Engineer: What surface does this nanobody cover on its target, the acyl-homoserine-lactone synthase from Azospirillaceae?

Analyst: A patch of helices, strands and loops that mixes hydrophobic and charged side chains. All structures and effects here are computed, by comparing predicted interfaces, and none is measured.

Engineer: These are the sequences, each numbered sequentially, without an antibody scheme.

Target: MSSLRVVNFSGPDSPELLAQAWRLRHRVFREGLGWDVASVDLLEFDGFDRKAWHCAALQGGRMVGYWRALPTTEPYLLERDFPMLLGDRPAPHAPDVWEISRFVICPDVANRRDVGKVLVQAIGAFGVARAANRLIAVVEPAFGRFVRLCGLPVTEETTPIHVGQGHKGDIHAVIIALDVPAYATSPSSRTTAGADPRAA

Starting binder: QVKLQQSGGGLVQPGGSLRLSCAASESIFNVDFDGWYRQAPGNQRELVATINLIGGTDYADSVKGRFTISRDNAKNTVYLQMNNLEPGDTAVYYCNLVLIFSQGLYIQYWGQGTQVTVSS

In silico complex, binder last:
Amino acid sequence: MSSLRVVNFSGPDSPELLAQAWRLRHRVFREGLGWDVASVDLLEFDGFDRKAWHCAALQGGRMVGYWRALPTTEPYLLERDFPMLLGDRPAPHAPDVWEISRFVICPDVANRRDVGKVLVQAIGAFGVARAANRLIAVVEPAFGRFVRLCGLPVTEETTPIHVGQGHKGDIHAVIIALDVPAYATSPSSRTTAGADPRAA
Amino acid sequence: QVKLQQSGGGLVQPGGSLRLSCAASESIFNVDFDGWYRQAPGNQRELVATINLIGGTDYADSVKGRFTISRDNAKNTVYLQMNNLEPGDTAVYYCNLVLIFSQGLYIQYWGQGTQVTVSS
Repeated sequence: MSSLRVVNFSGPDSPELLAQAWRLRHRVFREGLGWDVASVDLLEFDGFDRKAWHCAALQGGRMVGYWRALPTTEPYLLERDFPMLLGDRPAPHAPDVWEISRFVICPDVANRRDVGKVLVQAIGAFGVARAANRLIAVVEPAFGRFVRLCGLPVTEETTPIHVGQGHKGDIHAVIIALDVPAYATSPSSRTTAGADPRAA
Repeated sequence: QVKLQQSGGGLVQPGGSLRLSCAASESIFNVDFDGWYRQAPGNQRELVATINLIGGTDYADSVKGRFTISRDNAKNTVYLQMNNLEPGDTAVYYCNLVLIFSQGLYIQYWGQGTQVTVSS
């Protein structure tokens, strides 16, 4: 089995990696929708991608996993698409707060758990490398548990809130957060090279 | 709750053209996919065309070269231009907007449906 390699990139510096990310996001999304139109050229992307920092797991040059980080100094997903999760609280807007979204793993990779763990650990390393105060994400509650099992000590900042209807029924979401300074001093925060940016 | 209002459609002869429109309410800020589906009597709903935020498109093989999907972001409206219509295109057409949530999960919004009938 080829070893996993984690790369961090910006869209302008790595347009082919970004295109691979958009194809992987589409493929994972297509399974959820049950679409019968198969095309490797159909892309899943949104208006947030222009300002995003991207992270991918590569195996033998093939992208097998991905996530992105959005700066909260620009419009981001929670405040624009899921404001119901905030209640009366203002959305964070700070250079040391980032939002993680679009976490995906290639559906046919044999070592999905290893890919997931590597990518979650790369999220923590990103936070440390950026000297972030917090990383936040909008997720299903079960995904927060997976992230904790991978060694990233996130906490839930909301109760589960209904956000809409999916293919298989109702979807509930929470905000999860990582306290990056606390994580940076923990045993879980090891490996100095895990989030080396490919492009800057 | 987001609402999709469809317009266009109707009865047309083979070889004719129609343009369908689907306008979203003001509550959708970032739509990840716009799409058109159709459902003929006795059949399952099938994807016809999709468009992403920067104008990338894909089509079912049965409509390639005849149908064109487009989007007007200022009007929050997606269109389906249908040319060279055939009796096999007779169906109720639905627009669909999708908001990607997490790990391939999504939230869907559907239009009310528009009948297109192609008959000699």

Each trial puts substitutions into the best design so far. What does F33N+I54A do?

Analyst: It is predicted to be neutral, so the starting design stays. Both CDR1 position 33 and CDR2 position 54 lose a large hydrophobic side chain, but neither design docks reliably enough to compare contacts.

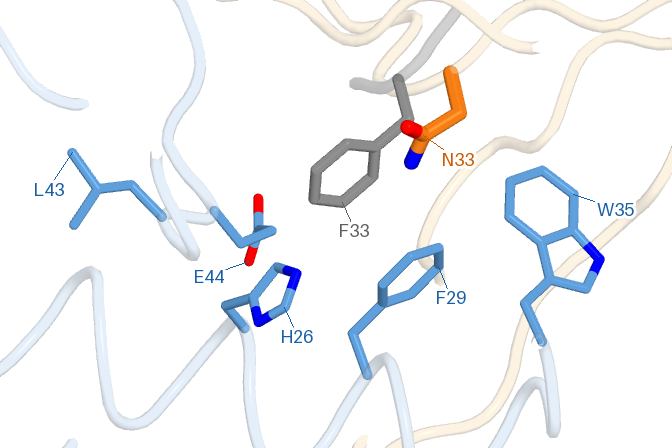
F33N near target His26, Phe29 and Trp35, with the old side chain gray, the new one orange and the target blue. Dashes in these pictures mark polar contacts in a single prediction; the text follows the consensus of the predictions, so the two can differ.

Engineer: And F29D+F33I, both in CDR1?

Analyst: That pair is expected to reduce affinity and is dropped. Aromatic rings give way to an acid and a branched side chain, but with placement still uncertain, contacts offer no explanation.

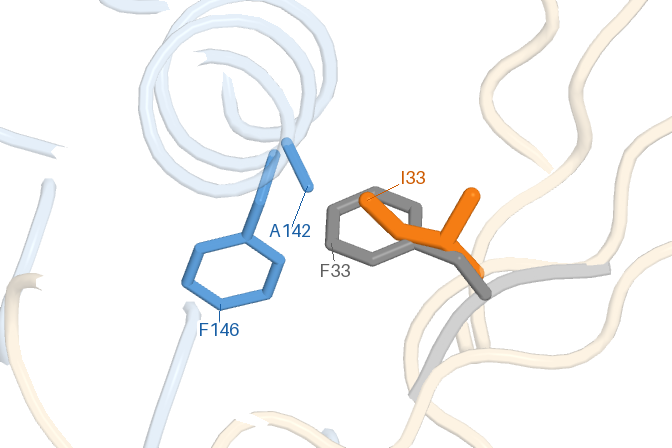
F33I near target Ala142 and Phe146, with the old binder superposed on the new pose.

Engineer: What about F101L+Y106N in CDR3?

Analyst: This is predicted to strengthen binding and is carried forward. A well-defined pose appears, with binder Leu101 against target Phe82, Val138 and Ala173. Binder Asn106 touches target Phe29 and Leu33 and hydrogen-bonds to the Phe29 backbone. Smaller side chains may let the loop settle, though the credit cannot be divided.

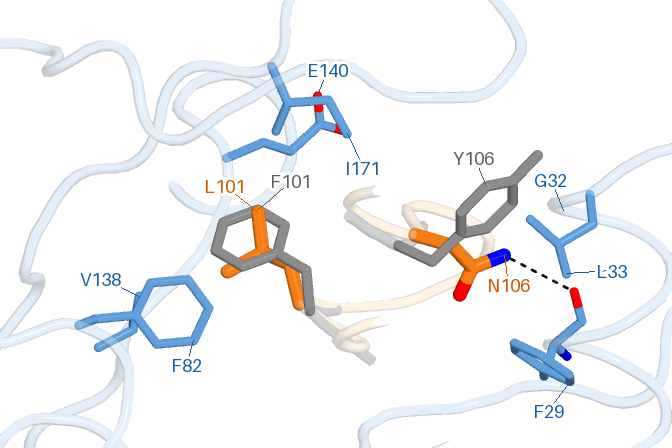
F101L+Y106N among target Phe29, Leu33, Phe82 and Val138.

Engineer: How does F29Y+T50Y fare?

Analyst: It is predicted to bind worse and is set aside. Binder Phe29 rests on target Phe48 and Arg80, and binder Thr50 on target Trp35. With tyrosines the pose becomes uncertain, perhaps through crowding.

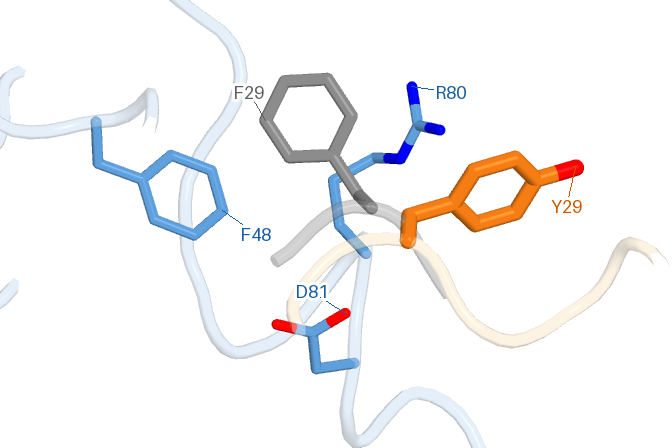
F29Y, superposed on the earlier pose, near target Phe48, Arg80 and Asp81.

Engineer: Suppose we take N30I+G56D.

Analyst: The model makes that much less likely to bind, so it is discarded. Binder Asn30 lies against target Asp46 and Phe48, while binder Gly56 grazes target Leu42. The variant has no dependable placement; isoleucine may suit the acidic neighbour poorly, or CDR2 may need glycine's flexibility.

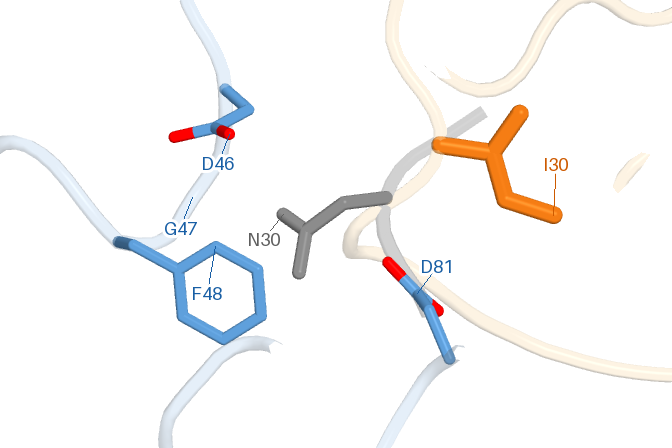
N30I beside target Asp46, Phe48 and Asp81.

Engineer: What comes of L53S+Q103N?

Analyst: It is expected to enhance affinity, and both substitutions are kept. Binder Ser53 only brushes target Phe45 and Asp46, where leucine sat firmly. Binder Asn103 retains the backbone hydrogen bond to target Phe103 but loses target Val104. These losses don't explain the gain, though a small resettling might, since binder Leu101 now reaches target Val139.

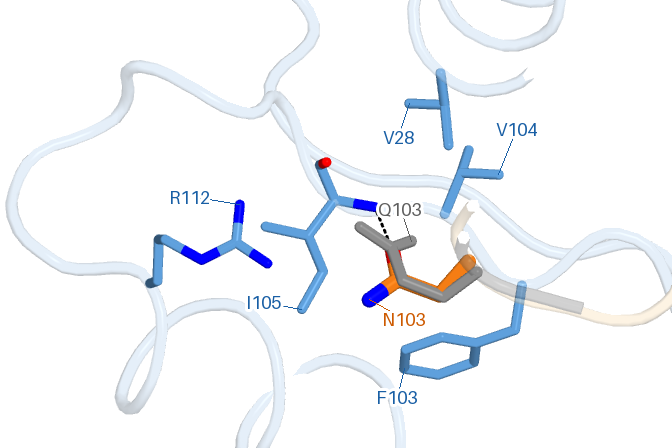
Q103N near target Phe103, Val104 and Ile105.

Engineer: And L99F+L101F?

Analyst: Those are predicted to be strongly deleterious, so the leucines stay. Binder Leu99 contacts target Asp81 and Phe82, and binder Leu101 fits among target Phe82, Val138, Val139 and Glu140. Rigid rings may be too bulky here, as the defined pose disappears.

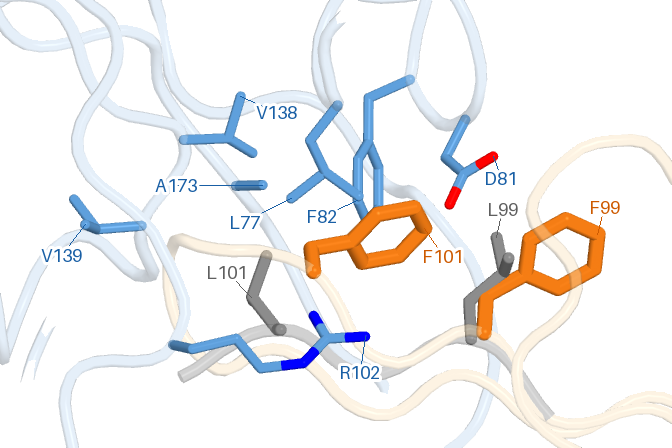
L99F+L101F, superposed on the earlier pose, near target Asp81, Phe82 and Val138.

Engineer: What is the effect of D58T+L105F?

Analyst: It is predicted to weaken binding greatly and is not kept. Binder Asp58 touches target Leu42, and binder Leu105 lies against target Glu140 and Ile171. The variant docks unreliably, which could reflect either the lost charge or the larger ring.

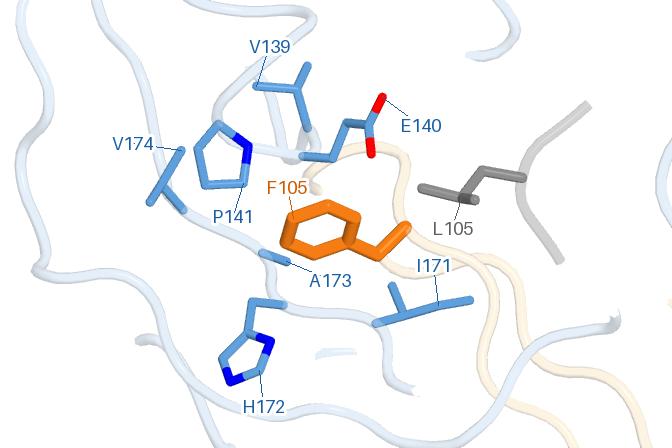
L105F, superposed on the earlier pose, near target Glu140 and Ile171.

Engineer: How about N30E+L101W?

Analyst: It is predicted to bind far worse and is dropped. Binder Asn30 now touches target Arg80, but a glutamate would also be near target Asp46 and Asp81. Tryptophan may overfill the site of binder Leu101. Either could explain why the pose dissolves.

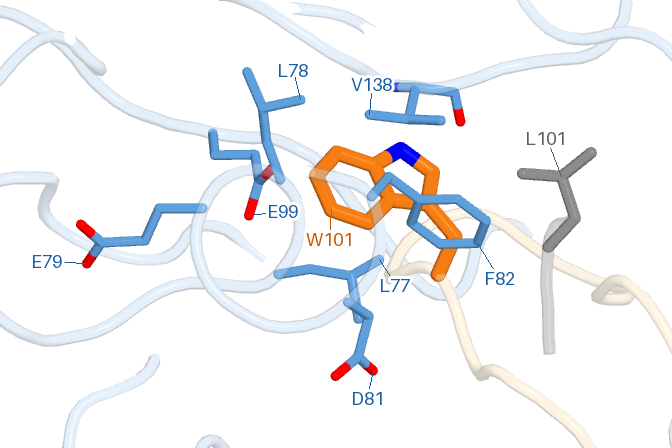
L101W, superposed on the earlier pose, near target Leu77, Phe82 and Val138.

Engineer: What does V31N+V98M give?

Analyst: An expected reduction in affinity, so both valines remain. Binder position 31 has no lasting contact either way, and binder Met98 meets target Phe29 and Leu33 as valine did. However, binder Asn106 loses its packing against target Phe29, and binder Gln108 leaves target Leu33, so the longer methionine may displace its neighbours.

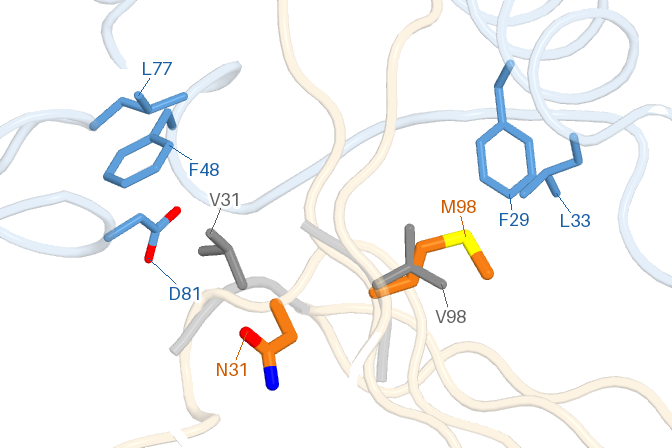
V31N+V98M with target Phe29, Leu33 and Asp81.

Engineer: And L101K+Y109S?

Analyst: By the model, this is far less likely to bind, and it is set aside with no clear pose. Lysine would put a charge in the largely hydrophobic site of binder Leu101. Serine probably cannot replace the hydrogen bond from binder Tyr109 to the target's Val163 backbone.

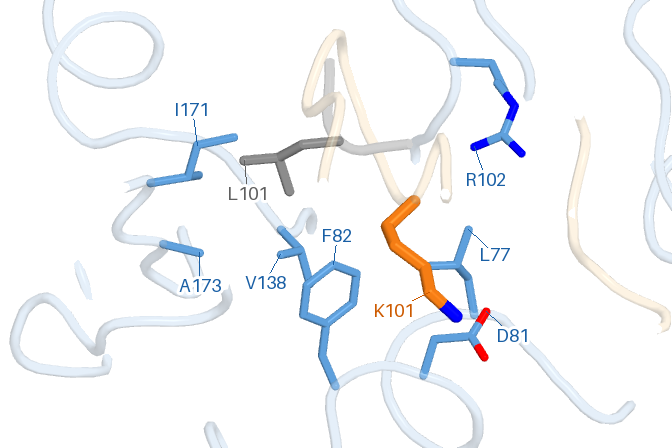
L101K among target Phe82, Arg102, Val138 and Ala173.

Engineer: Where does V31L+N52M lead?

Analyst: To a large predicted weakening of binding, so it is discarded. Binder Val31 makes no consistent contact, and binder Asn52 only skims target Leu43 and Phe45. Such light contacts don't explain why the pose is lost.

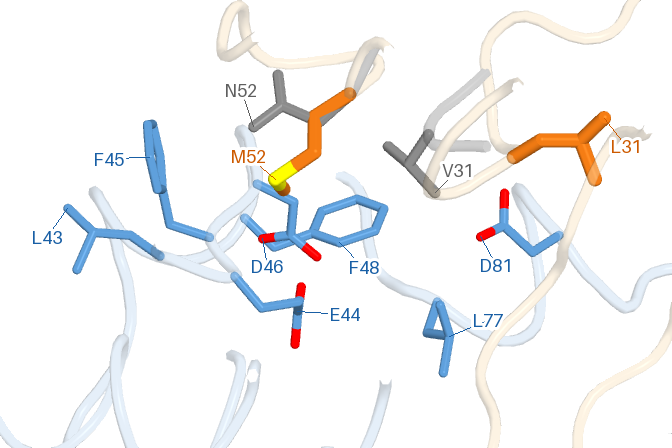
V31L+N52M, superposed on the earlier pose, near target Leu43, Glu44 and Phe45.

Engineer: What about V31F+S53D?

Analyst: It is predicted to be deleterious and is left behind. The binder adopts another pose, with its Asp53 forming a salt bridge to target Arg113 and its Phe31 grazing target Arg112. Binder Ser53 sat near target Asp46, so charge repulsion may discourage the earlier arrangement.

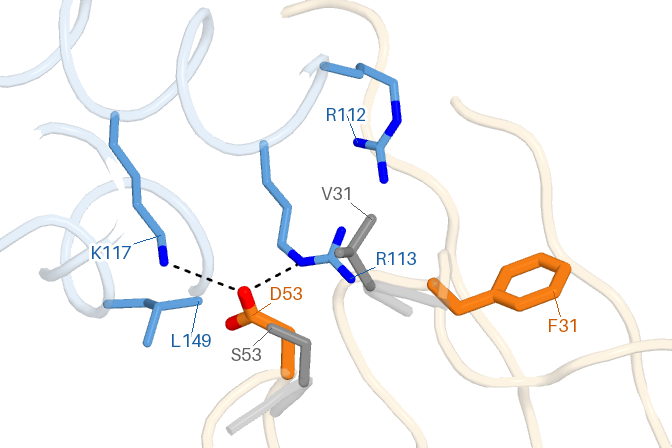
V31F+S53D near target Arg112 and Arg113, with the old binder superposed on the new pose.

Engineer: How does D34H+I54G compare?

Analyst: It is predicted to bind better and becomes the best design so far. Binder position 34 makes no regular contact before or after, and binder Gly54 touches target Phe45 more lightly than isoleucine did. Binder Leu101 regains target Ala173. The contacts leave the cause unclear, though glycine may relax CDR2.

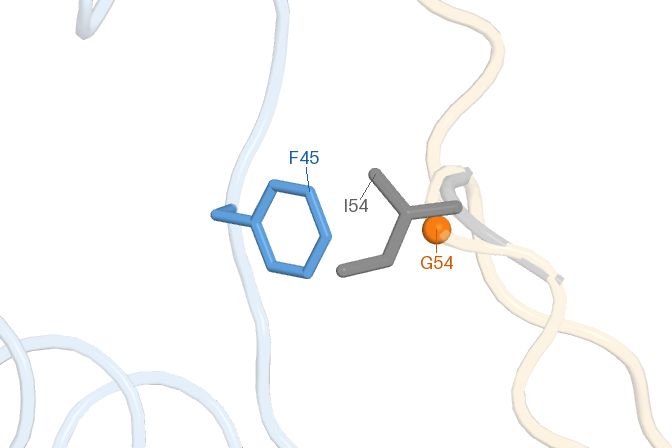
I54G beside target Phe45, with the old binder superposed on the new pose.

Engineer: And T57H+Y59L?

Analyst: Predicted affinity is essentially unchanged, and the pair is not adopted. Binder position 57 loses only a faint contact with target Leu42, and binder position 59 engages the target in neither form.

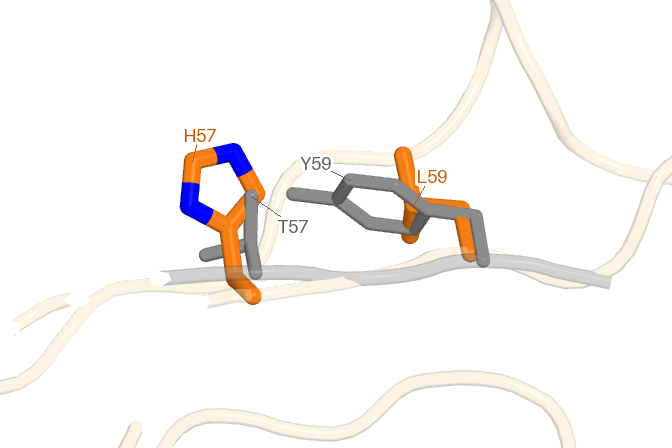
T57H+Y59L, with the old binder superposed on the new pose and no target residue close enough to draw.

Engineer: What happens with D58E+I100Y?

Analyst: The pair is predicted to be beneficial and is carried forward. Binder Glu58 keeps aspartate's contact with target Leu42 and adds a salt bridge to target Arg30 and a hydrogen bond to target His26, plausibly through its extra length. Binder Tyr100 stays on target Phe29 but gives up target Arg102. Binder Ser53 also gains a hydrogen bond to target Glu44.

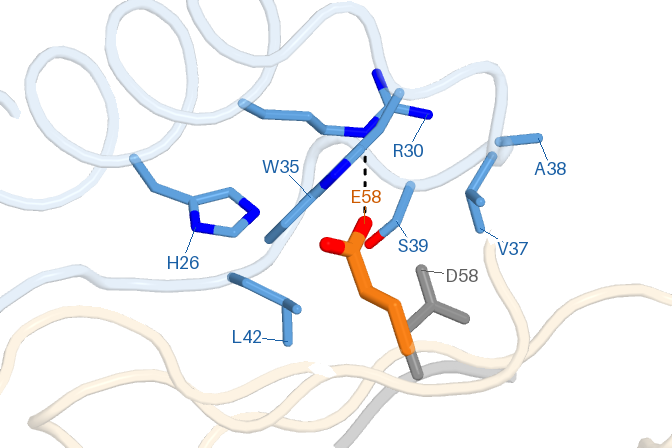
D58E near target His26, Arg30 and Leu42.

Engineer: What about S102G+Q108H?

Analyst: It is expected to reduce affinity sharply and is dropped. Both binder positions keep their backbone-to-backbone hydrogen bonds. But glycine lacks the hydroxyl with which binder Ser102 bonds to the backbone of target Ile100 and Val138, and binder His108 loses glutamine's contact with target Leu33. Backbone pairing alone seems insufficient.

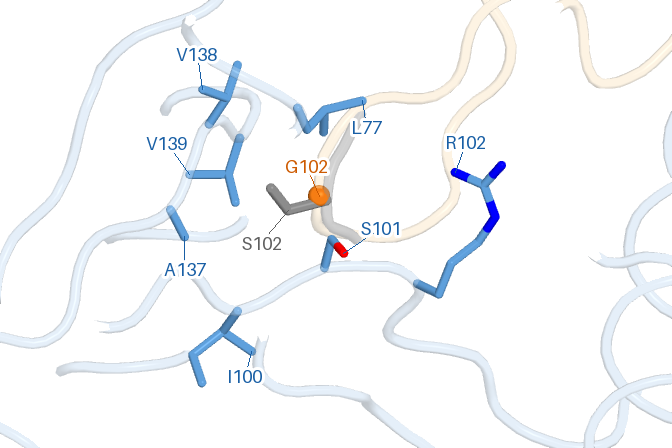
S102G among target Ile100, Ser101, Arg102 and Val138.

Engineer: And N30R+H34A?

Analyst: That is predicted to strengthen binding, and both are kept. Binder Asn30 simply lay against target Asp46 and Phe48. Arginine retains Phe48 and forms salt bridges with target Asp46 and Asp81, despite the like charge of target Arg102 nearby. Binder position 34 still has no stable contact, so charge pairing is the likelier cause, though it is not isolated.

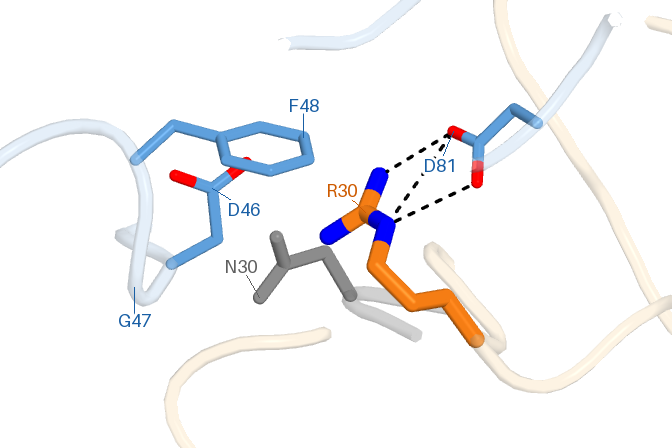
N30R with target Asp46, Phe48 and Asp81.

Engineer: Which design is best overall?

Analyst: This one, which has a well-defined modelled interface and is predicted to bind far better than the start. It carries N30R+D34A+L53S+I54G+D58E+I100Y+F101L+Q103N+Y106N.

Final binder: QVKLQQSGGGLVQPGGSLRLSCAASESIFRVDFAGWYRQAPGNQRELVATINSGGGTEYADSVKGRFTISRDNAKNTVYLQMNNLEPGDTAVYYCNLVLYLSNGLNIQYWGQGTQVTVSS

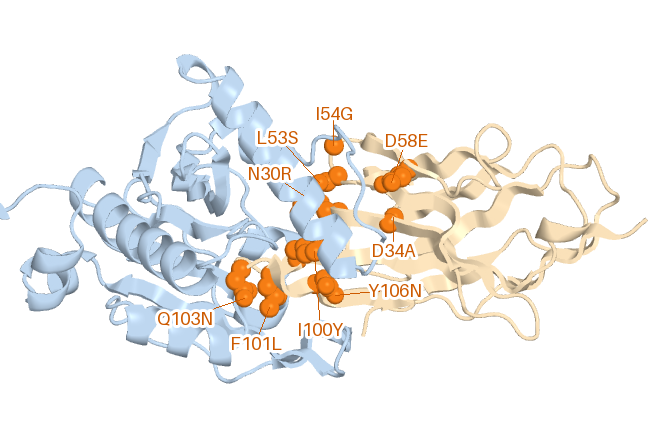
The final complex, with the target pale blue, the binder pale orange and side chains that differ from the start as orange spheres.

Engineer: So what does this target want from a binder?

Analyst: The predictions favor a CDR3 that fits closely along the target's backbone. Binder Ser102 hydrogen-bonds to target Ile100 and Val138, Asn106 to target Gly32, and Tyr109 to target Val163. Around them, medium aliphatic side chains suit binder positions 98, 99, 101 and 105, against target Leu33, Phe82, Val138 and Ile171, while binder Tyr100 covers target Phe29.

They also favor long, complementary charges: binder Arg30 for target Asp46 and Asp81, and binder Glu58 for target Arg30. Small residues at binder positions 53 and 54 suit hydrogen bonding along target Glu44 and Phe45.

The predictions argue against rings at binder positions 99, 101 and 105, lysine at 101, acids at 30 and 53, and losing the hydroxyls at 102 and 109. Since the substitutions come in pairs, each of these preferences remains an inference.